Nanobody designs against ribosomal protein uL29

The target is the bacterial large ribosomal subunit protein uL29.

Target sequence: MAELKLKEIRRQLREMSDEDLRKEIAANRAALYDMRRQNALHQLKDTAAIRKARRQIARALTILRERELAREREGKK

Starting nanobody, numbered sequentially along the chain: QVQLQESGGGLVQAGGSLRLSCTTSGLTDILNSMSWFRQAPGEEREFVGAINLLSDSTDYADSVKGRFTISRDNAKNTFYLQMNSLKTEDTAVYYCAASLFLPSRSAKSYKYWGQGTQVTVSS

All structures and effects described here come from computation, with none measured in an experiment.

1. N32Q lengthens the binder's Asn32, in CDR1, which only grazes target Gln56. The edit is predicted to be neutral and is not kept. Gln32 packs against Gln56 and hydrogen-bonds to the backbone of target Lys52, but these contacts apparently add little.

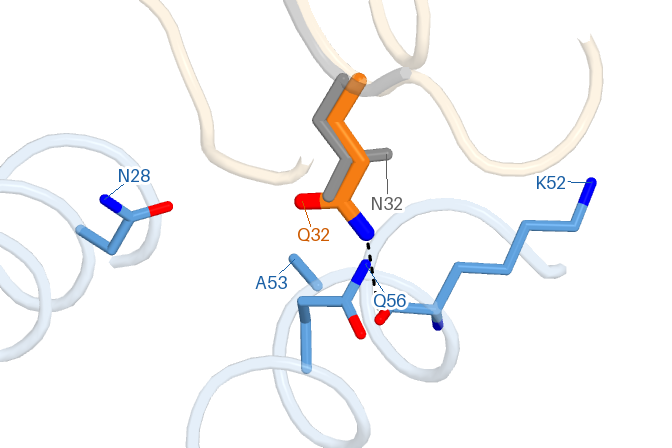
N32Q near target Asn28, Lys52, Ala53 and Gln56, with the old side chain gray, the new one orange and target residues blue. Dashes in these pictures mark polar contacts in a single prediction; only those that persist from model to model count as bonds in the text.

2. K111Y replaces a CDR3 lysine that packs and hydrogen-bonds with target Gln12 and forms a salt bridge with Glu15. This mutant ranks better and becomes the current lead. Tyr111 lies against Gln12 and Met16, while CDR1 gains contacts with target Leu4, Glu8 and Gln56. The added packing may outweigh the lost charge pair.

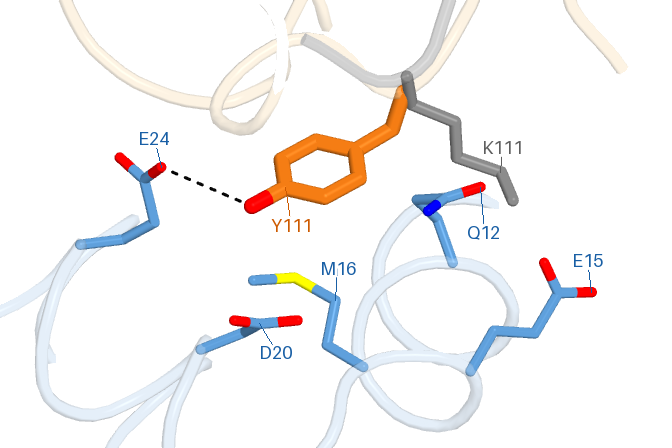
K111Y beside target Gln12, Glu15, Met16 and Glu24.

3. L54Y+L102Q+S109G+Y112F alters CDR2 and CDR3. On the target, the binder's Leu54 covers Met35, Ala49, Lys52 and Ala53, Leu102 contacts Asn28, Ala31 and Met35, and Ser109 and Tyr112 hydrogen-bond to Glu24 and Glu8, respectively. The calculation strongly disfavors the mutant and finds no reliable binding mode. Crowding at 54 or the loss of two hydroxyls could contribute.

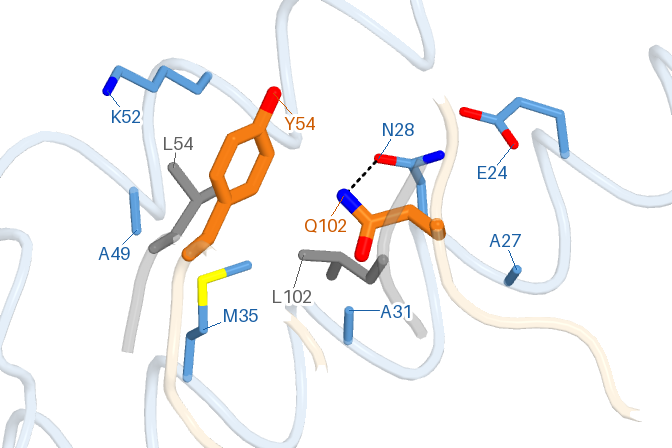
L54Y and L102Q with target Asn28, Ala31, Met35, Ala49 and Lys52.

4. L27I+D29Q+F101P+Y112L changes two CDR1 residues resting on the target's first helix around Lys5, along with Tyr112 and Phe101 in CDR3. Phe101 packs against target Leu13, Met16, Glu24, Asn28 and Ala60. The mutant ranks far worse and cannot be placed with confidence. Proline removes a large ring and constrains the loop, making it a plausible but unproven cause.

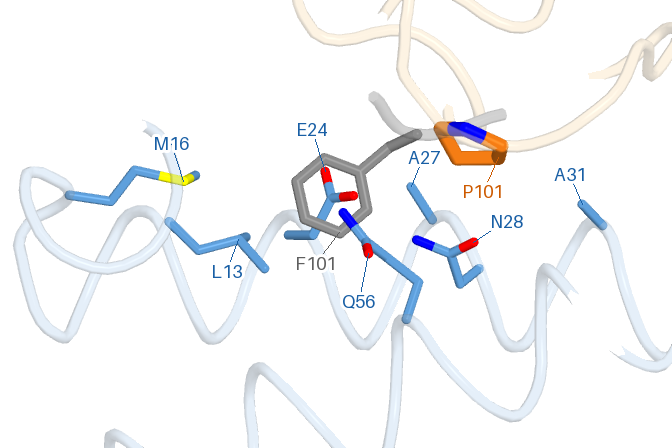
F101P among target Leu13, Met16, Glu24, Asn28 and Gln56.

5. N32Q+S55N+S57R+L102A enlarges three binder residues that scarcely reach the target and trims Leu102, which contacts target Asn28, Ala31 and Met35. The combination is predicted to be beneficial and becomes the current lead. Asn55 packs on target Met35 and Gln38, Ala102 on Ala27, and Arg57 forms a salt bridge with Asp34 despite the nearby Arg37. Gln32 stays marginal. The longer reach of CDR2 may help, though no edit is isolated.

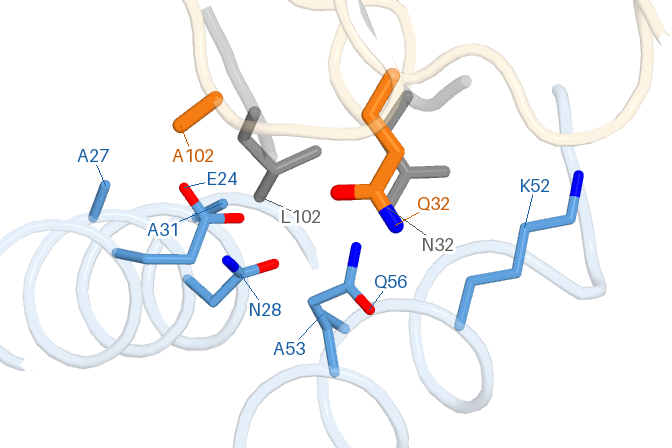
L102A and N32Q near target Ala27, Asn28, Ala31, Lys52 and Gln56.

6. N55G+L100V+A102G+Y111A shrinks four contacting residues. The binder's Leu100 packs on target Ile9 and Gln12 and makes a backbone hydrogen bond to Gln56, while Asn55 meets Met35 and Gln38, Ala102 meets Ala27, and Tyr111 meets Gln12. The set is predicted to be very harmful, leaving no trustworthy model of the complex. Lost packing and two flexible glycines are likely reasons.

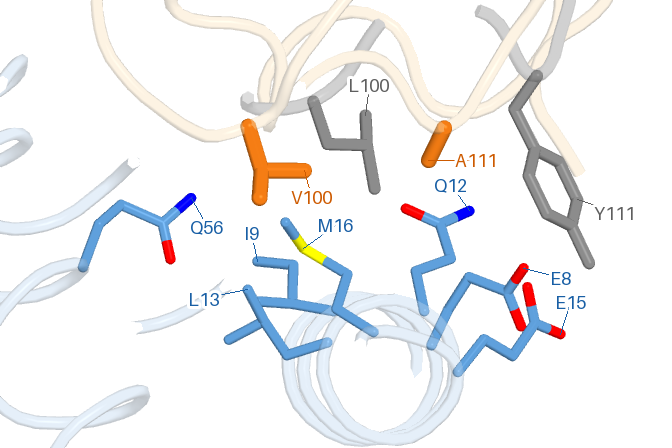
L100V and Y111A facing target Ile9, Gln12, Leu13, Met16 and Gln56.

7. S104R puts a long, positive side chain in place of a CDR3 serine with no stable target contact. The ranking hardly moves, and the edit is set aside. Arg104 only brushes target Asp20, Lys23 and Glu24, probably too loosely to matter in this design.

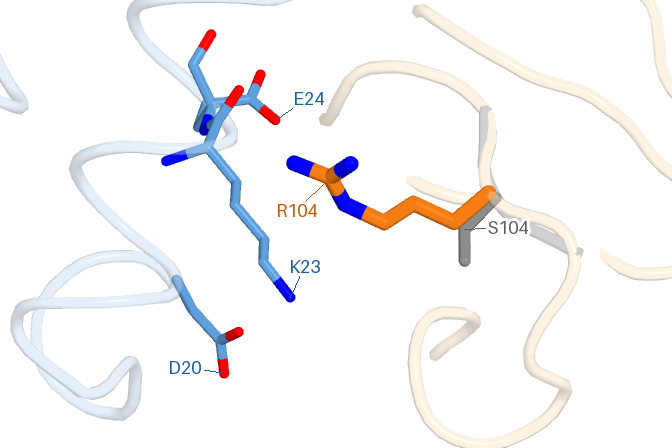
S104R near target Asp20, Lys23 and Glu24.

8. F101I swaps the binder ring that sits against target Leu13, Met16, Glu24 and Gln56 for a branched side chain. It ranks worse than the current lead. Ile101 keeps Met16 and Glu24 but loses Leu13 and Gln56. Hydrophobicity alone seems insufficient here, and the shape and reach of phenylalanine appear to count.

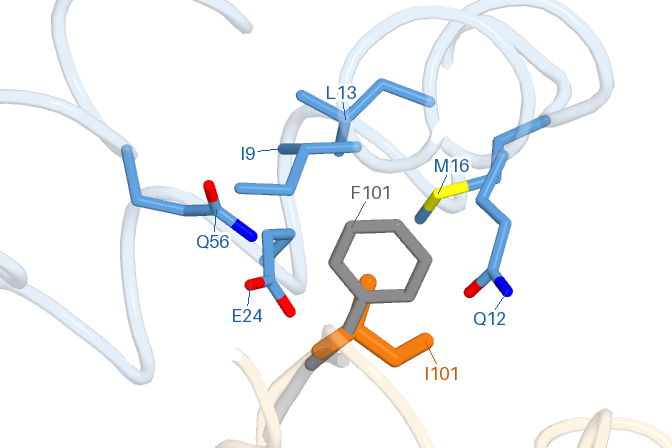
F101I with target Leu13, Met16, Glu24 and Gln56.

9. A102H enlarges the binder's Ala102, whose one packing partner is target Ala27. The edit is predicted to be harmless but brings no gain, so alanine stays. His102 packs along target Lys23, Glu24 and Ala27 and hydrogen-bonds to Glu24. There is evidently room for it, although the extra contacts do not explain the unchanged ranking.

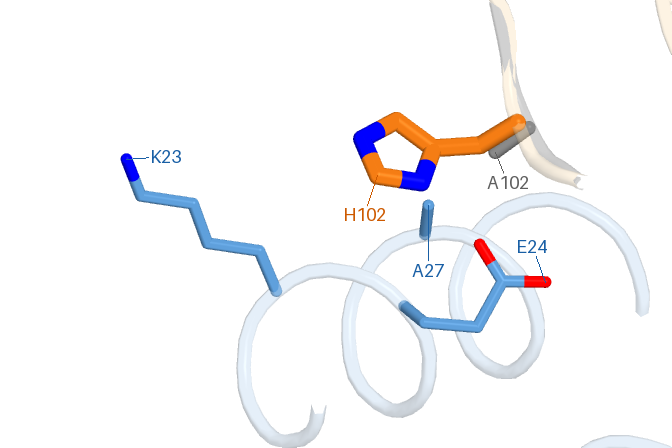
A102H alongside target Lys23, Glu24 and Ala27.

10. L27Y+S104R+A107P+Y111K changes the binder's Leu27, which rests on target Lys5, and Tyr111, which rests on Gln12, plus two CDR3 residues without lasting contacts. The calculation favors this mutant, and it becomes the current lead. Tyr27 extends to target Met1, Arg104 now pairs with Asp20 and packs on Lys23, and Lys111 regains its salt bridge with Glu15. Pro107 makes no steady contact but might stiffen the loop. Since S104R was neutral alone and Tyr111 earlier outranked lysine, the benefit may depend on the combination.

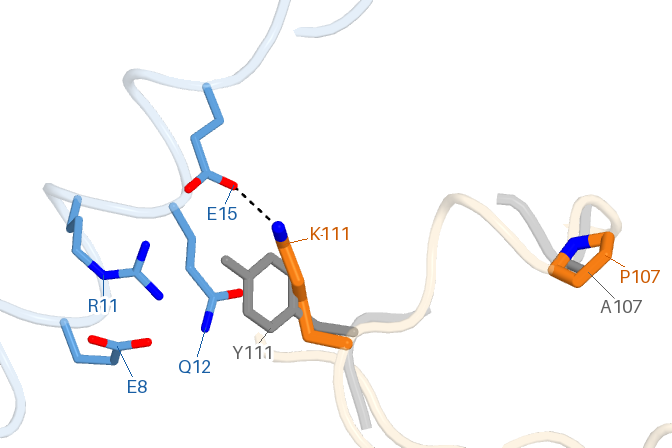
Y111K and A107P with target Glu8, Arg11, Gln12 and Glu15.

11. N52G+L100Y+F101L+Y112R edits the binder's Asn52, which grazes target Ala31, and three CDR3 residues. Leu100 and Phe101 together cover the target's first helix from Glu8 to Leu13, and Tyr112 hydrogen-bonds to Gln12. The result ranks far worse. Tyr100 and Leu101 both lose Gln12, Leu101 also loses Gln56, and Arg112 turns to Glu8. That new salt bridge seemingly cannot compensate for poorer central packing.

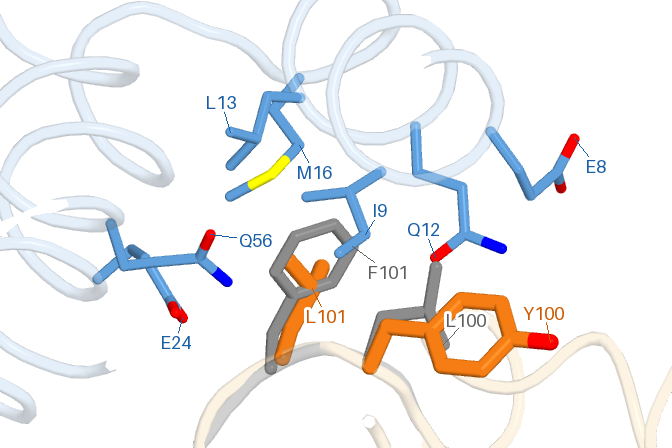
F101L and L100Y against target Glu8, Ile9, Gln12, Leu13, Met16 and Gln56.

12. Y27W+Q32I+L100V+F101N again changes the binder's Leu100 and Phe101, together with Tyr27, on target Met1 and Lys5, and the lightly engaged Gln32. It is predicted to be strongly deleterious, and no dependable pose emerges. A shorter residue at 100 and a small polar one at 101 would probably leave target Ile9 and Leu13 poorly covered.

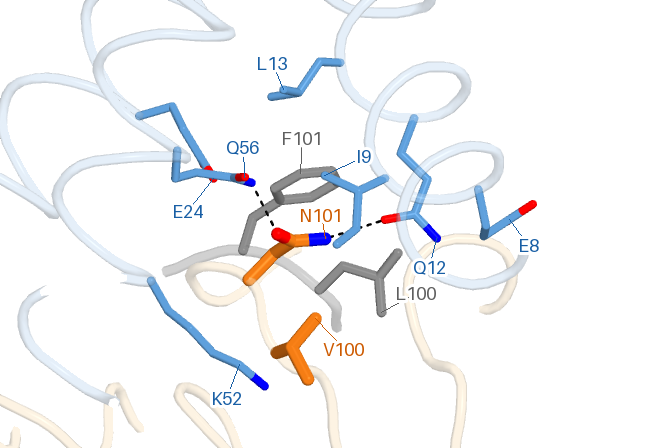
F101N and L100V near target Ile9, Gln12, Leu13, Glu24 and Gln56.

13. Y27H+L100R+A102I+R104K replaces the binder's Tyr27 (on target Met1 and Lys5), Leu100 (on Glu8, Ile9 and Gln12), Ala102 (backbone bond to Glu24) and Arg104 (paired with Asp20). The mutant is heavily disfavored. His27 loses Met1, Arg100 keeps only Ile9 and its backbone bond to Gln56, and Lys104 switches to Glu24. Ile102 adds packing, but a charge beside the nonpolar Ile9 may cost more.

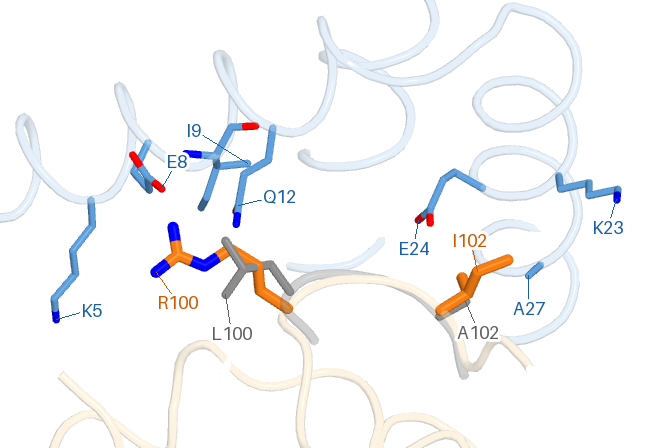
L100R and A102I with target Glu8, Ile9, Gln12, Lys23, Glu24 and Ala27.

14. Y27I+N55D+F101Y+Y112F adds a hydroxyl to the binder's central Phe101 and removes the one linking Tyr112 to target Gln12. It also replaces Tyr27, on target Met1 and Lys5, and Asn55, which hydrogen-bonds to target Asp34. This mutant ranks much worse. Tyr101 retains its packing and adds hydrogen bonds to the target backbone at Ile9 and Leu13. Ile27 and Phe112 lose contact, however, and Asp55 sits near the like-charged Asp34, so the penalty may lie outside position 101.

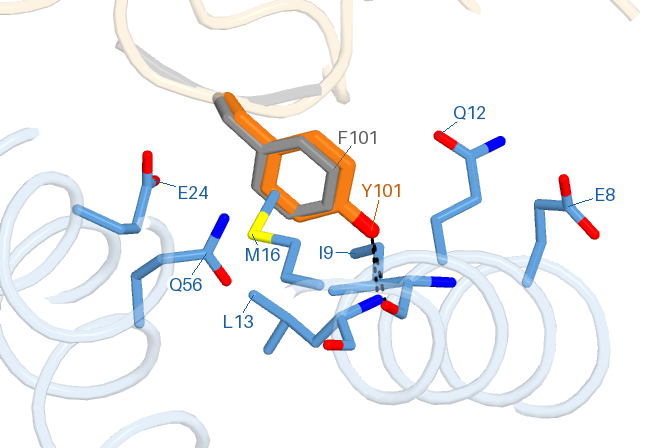
F101Y among target Ile9, Gln12, Leu13, Met16, Glu24 and Gln56.

15. Y27L+Q32N+R57S+R104N returns three binder positions to their starting residues and puts asparagine at 104. Tyr27 reaches target Met1, Gln32 is peripheral, and Arg57 and Arg104 pair with target Asp34 and Asp20. The change is predicted to be harmful. Leu27 loses Met1 and both salt bridges disappear, while Asn32 gains a hydrogen bond to target Lys52. This suggests that the outer contacts matter collectively.

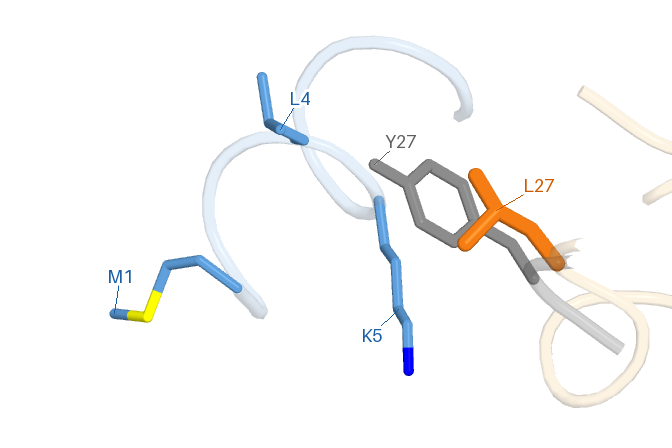
Y27L beside target Met1, Leu4 and Lys5.

16. D29R+Q32F+F101Y+A102Y reverses the charge of the binder's Asp29, which pairs with target Lys5. It also places new aromatics at the peripheral Gln32, at Phe101 on target Leu13 and Met16, and at Ala102 by Glu24. The calculation strongly disfavors it and yields no convincing complex. Repulsion from Lys5 and the added bulk are both possible causes.

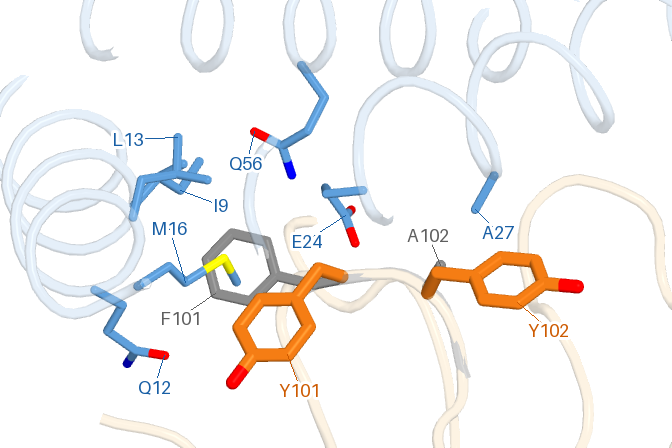
F101Y and A102Y, laid onto the earlier design's pose, near target Leu13, Met16, Glu24, Ala27 and Gln56.

17. I30P+L54M+R57D+F101L replaces the binder's Ile30 (on target Lys5 and Ile9), Leu54 (on Met35, Ala49, Lys52 and Ala53), Arg57 (paired with Asp34) and Phe101 (spanning Gln12, Leu13, Met16, Glu24 and Gln56). The mutant ranks far worse. Met54 keeps the same partners, but Pro30 loses Ile9, Asp57 disengages, and Leu101 holds only Leu13 and Glu24. Asp29 also loses its salt bridge with Lys5. The penalty probably reflects several of these losses.

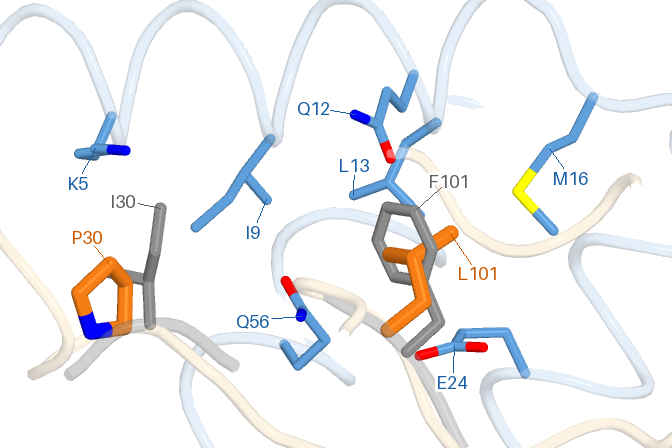
F101L and I30P with target Lys5, Ile9, Leu13, Met16, Glu24 and Gln56.

Mutant 10 is the best design overall. It carries L27Y+N32Q+S55N+S57R+L102A+S104R+A107P, ranks far better than the starting nanobody and has a confidently predicted interface.

Final sequence: QVQLQESGGGLVQAGGSLRLSCTTSGYTDILQSMSWFRQAPGEEREFVGAINLLNDRTDYADSVKGRFTISRDNAKNTFYLQMNSLKTEDTAVYYCAASLFAPRRSPKSYKYWGQGTQVTVSS

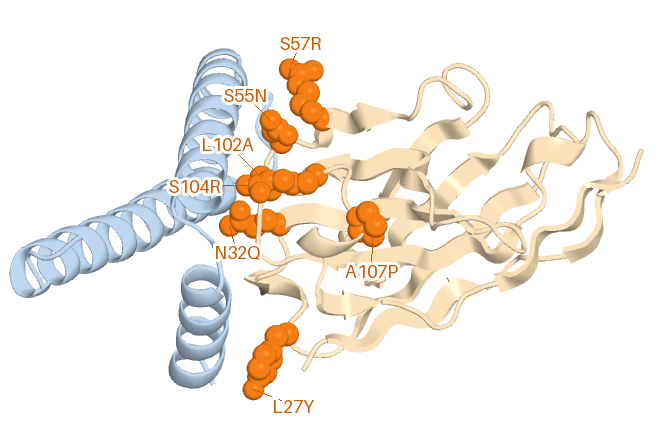
The whole final complex, with the target pale blue, the binder pale orange and side chains that differ from the start as orange spheres.

The predictions favor a hydrophobic center in CDR3, with the binder's Leu100 on target Ile9 and Phe101 against Leu13 and Met16. Every mutant that changes either ranks worse, though only F101I tests such a change alone. On either side, the binder's Ile30 covers target Lys5 and Ile9, Tyr27 reaches Met1, and Leu54 fills the patch around Met35 and Ala53.

Around these, the favored design complements the target's charges. Binder Asp29 pairs with Lys5, Arg57 with Asp34, Arg104 with Asp20 and Lys111 with Glu15, while Asn55 and Tyr112 hydrogen-bond to Asp34 and Gln12. There is some latitude: position 111 also accepts tyrosine, 102 takes alanine or histidine, and 32 takes asparagine or glutamine.

The calculations argue against smaller or polar side chains at 100 and 101. More tentatively, because the evidence comes from combined edits, they disfavor acidic residues facing target Asp34 and a positive one at 29 facing Lys5. Extra contacts alone do not ensure a better predicted binder.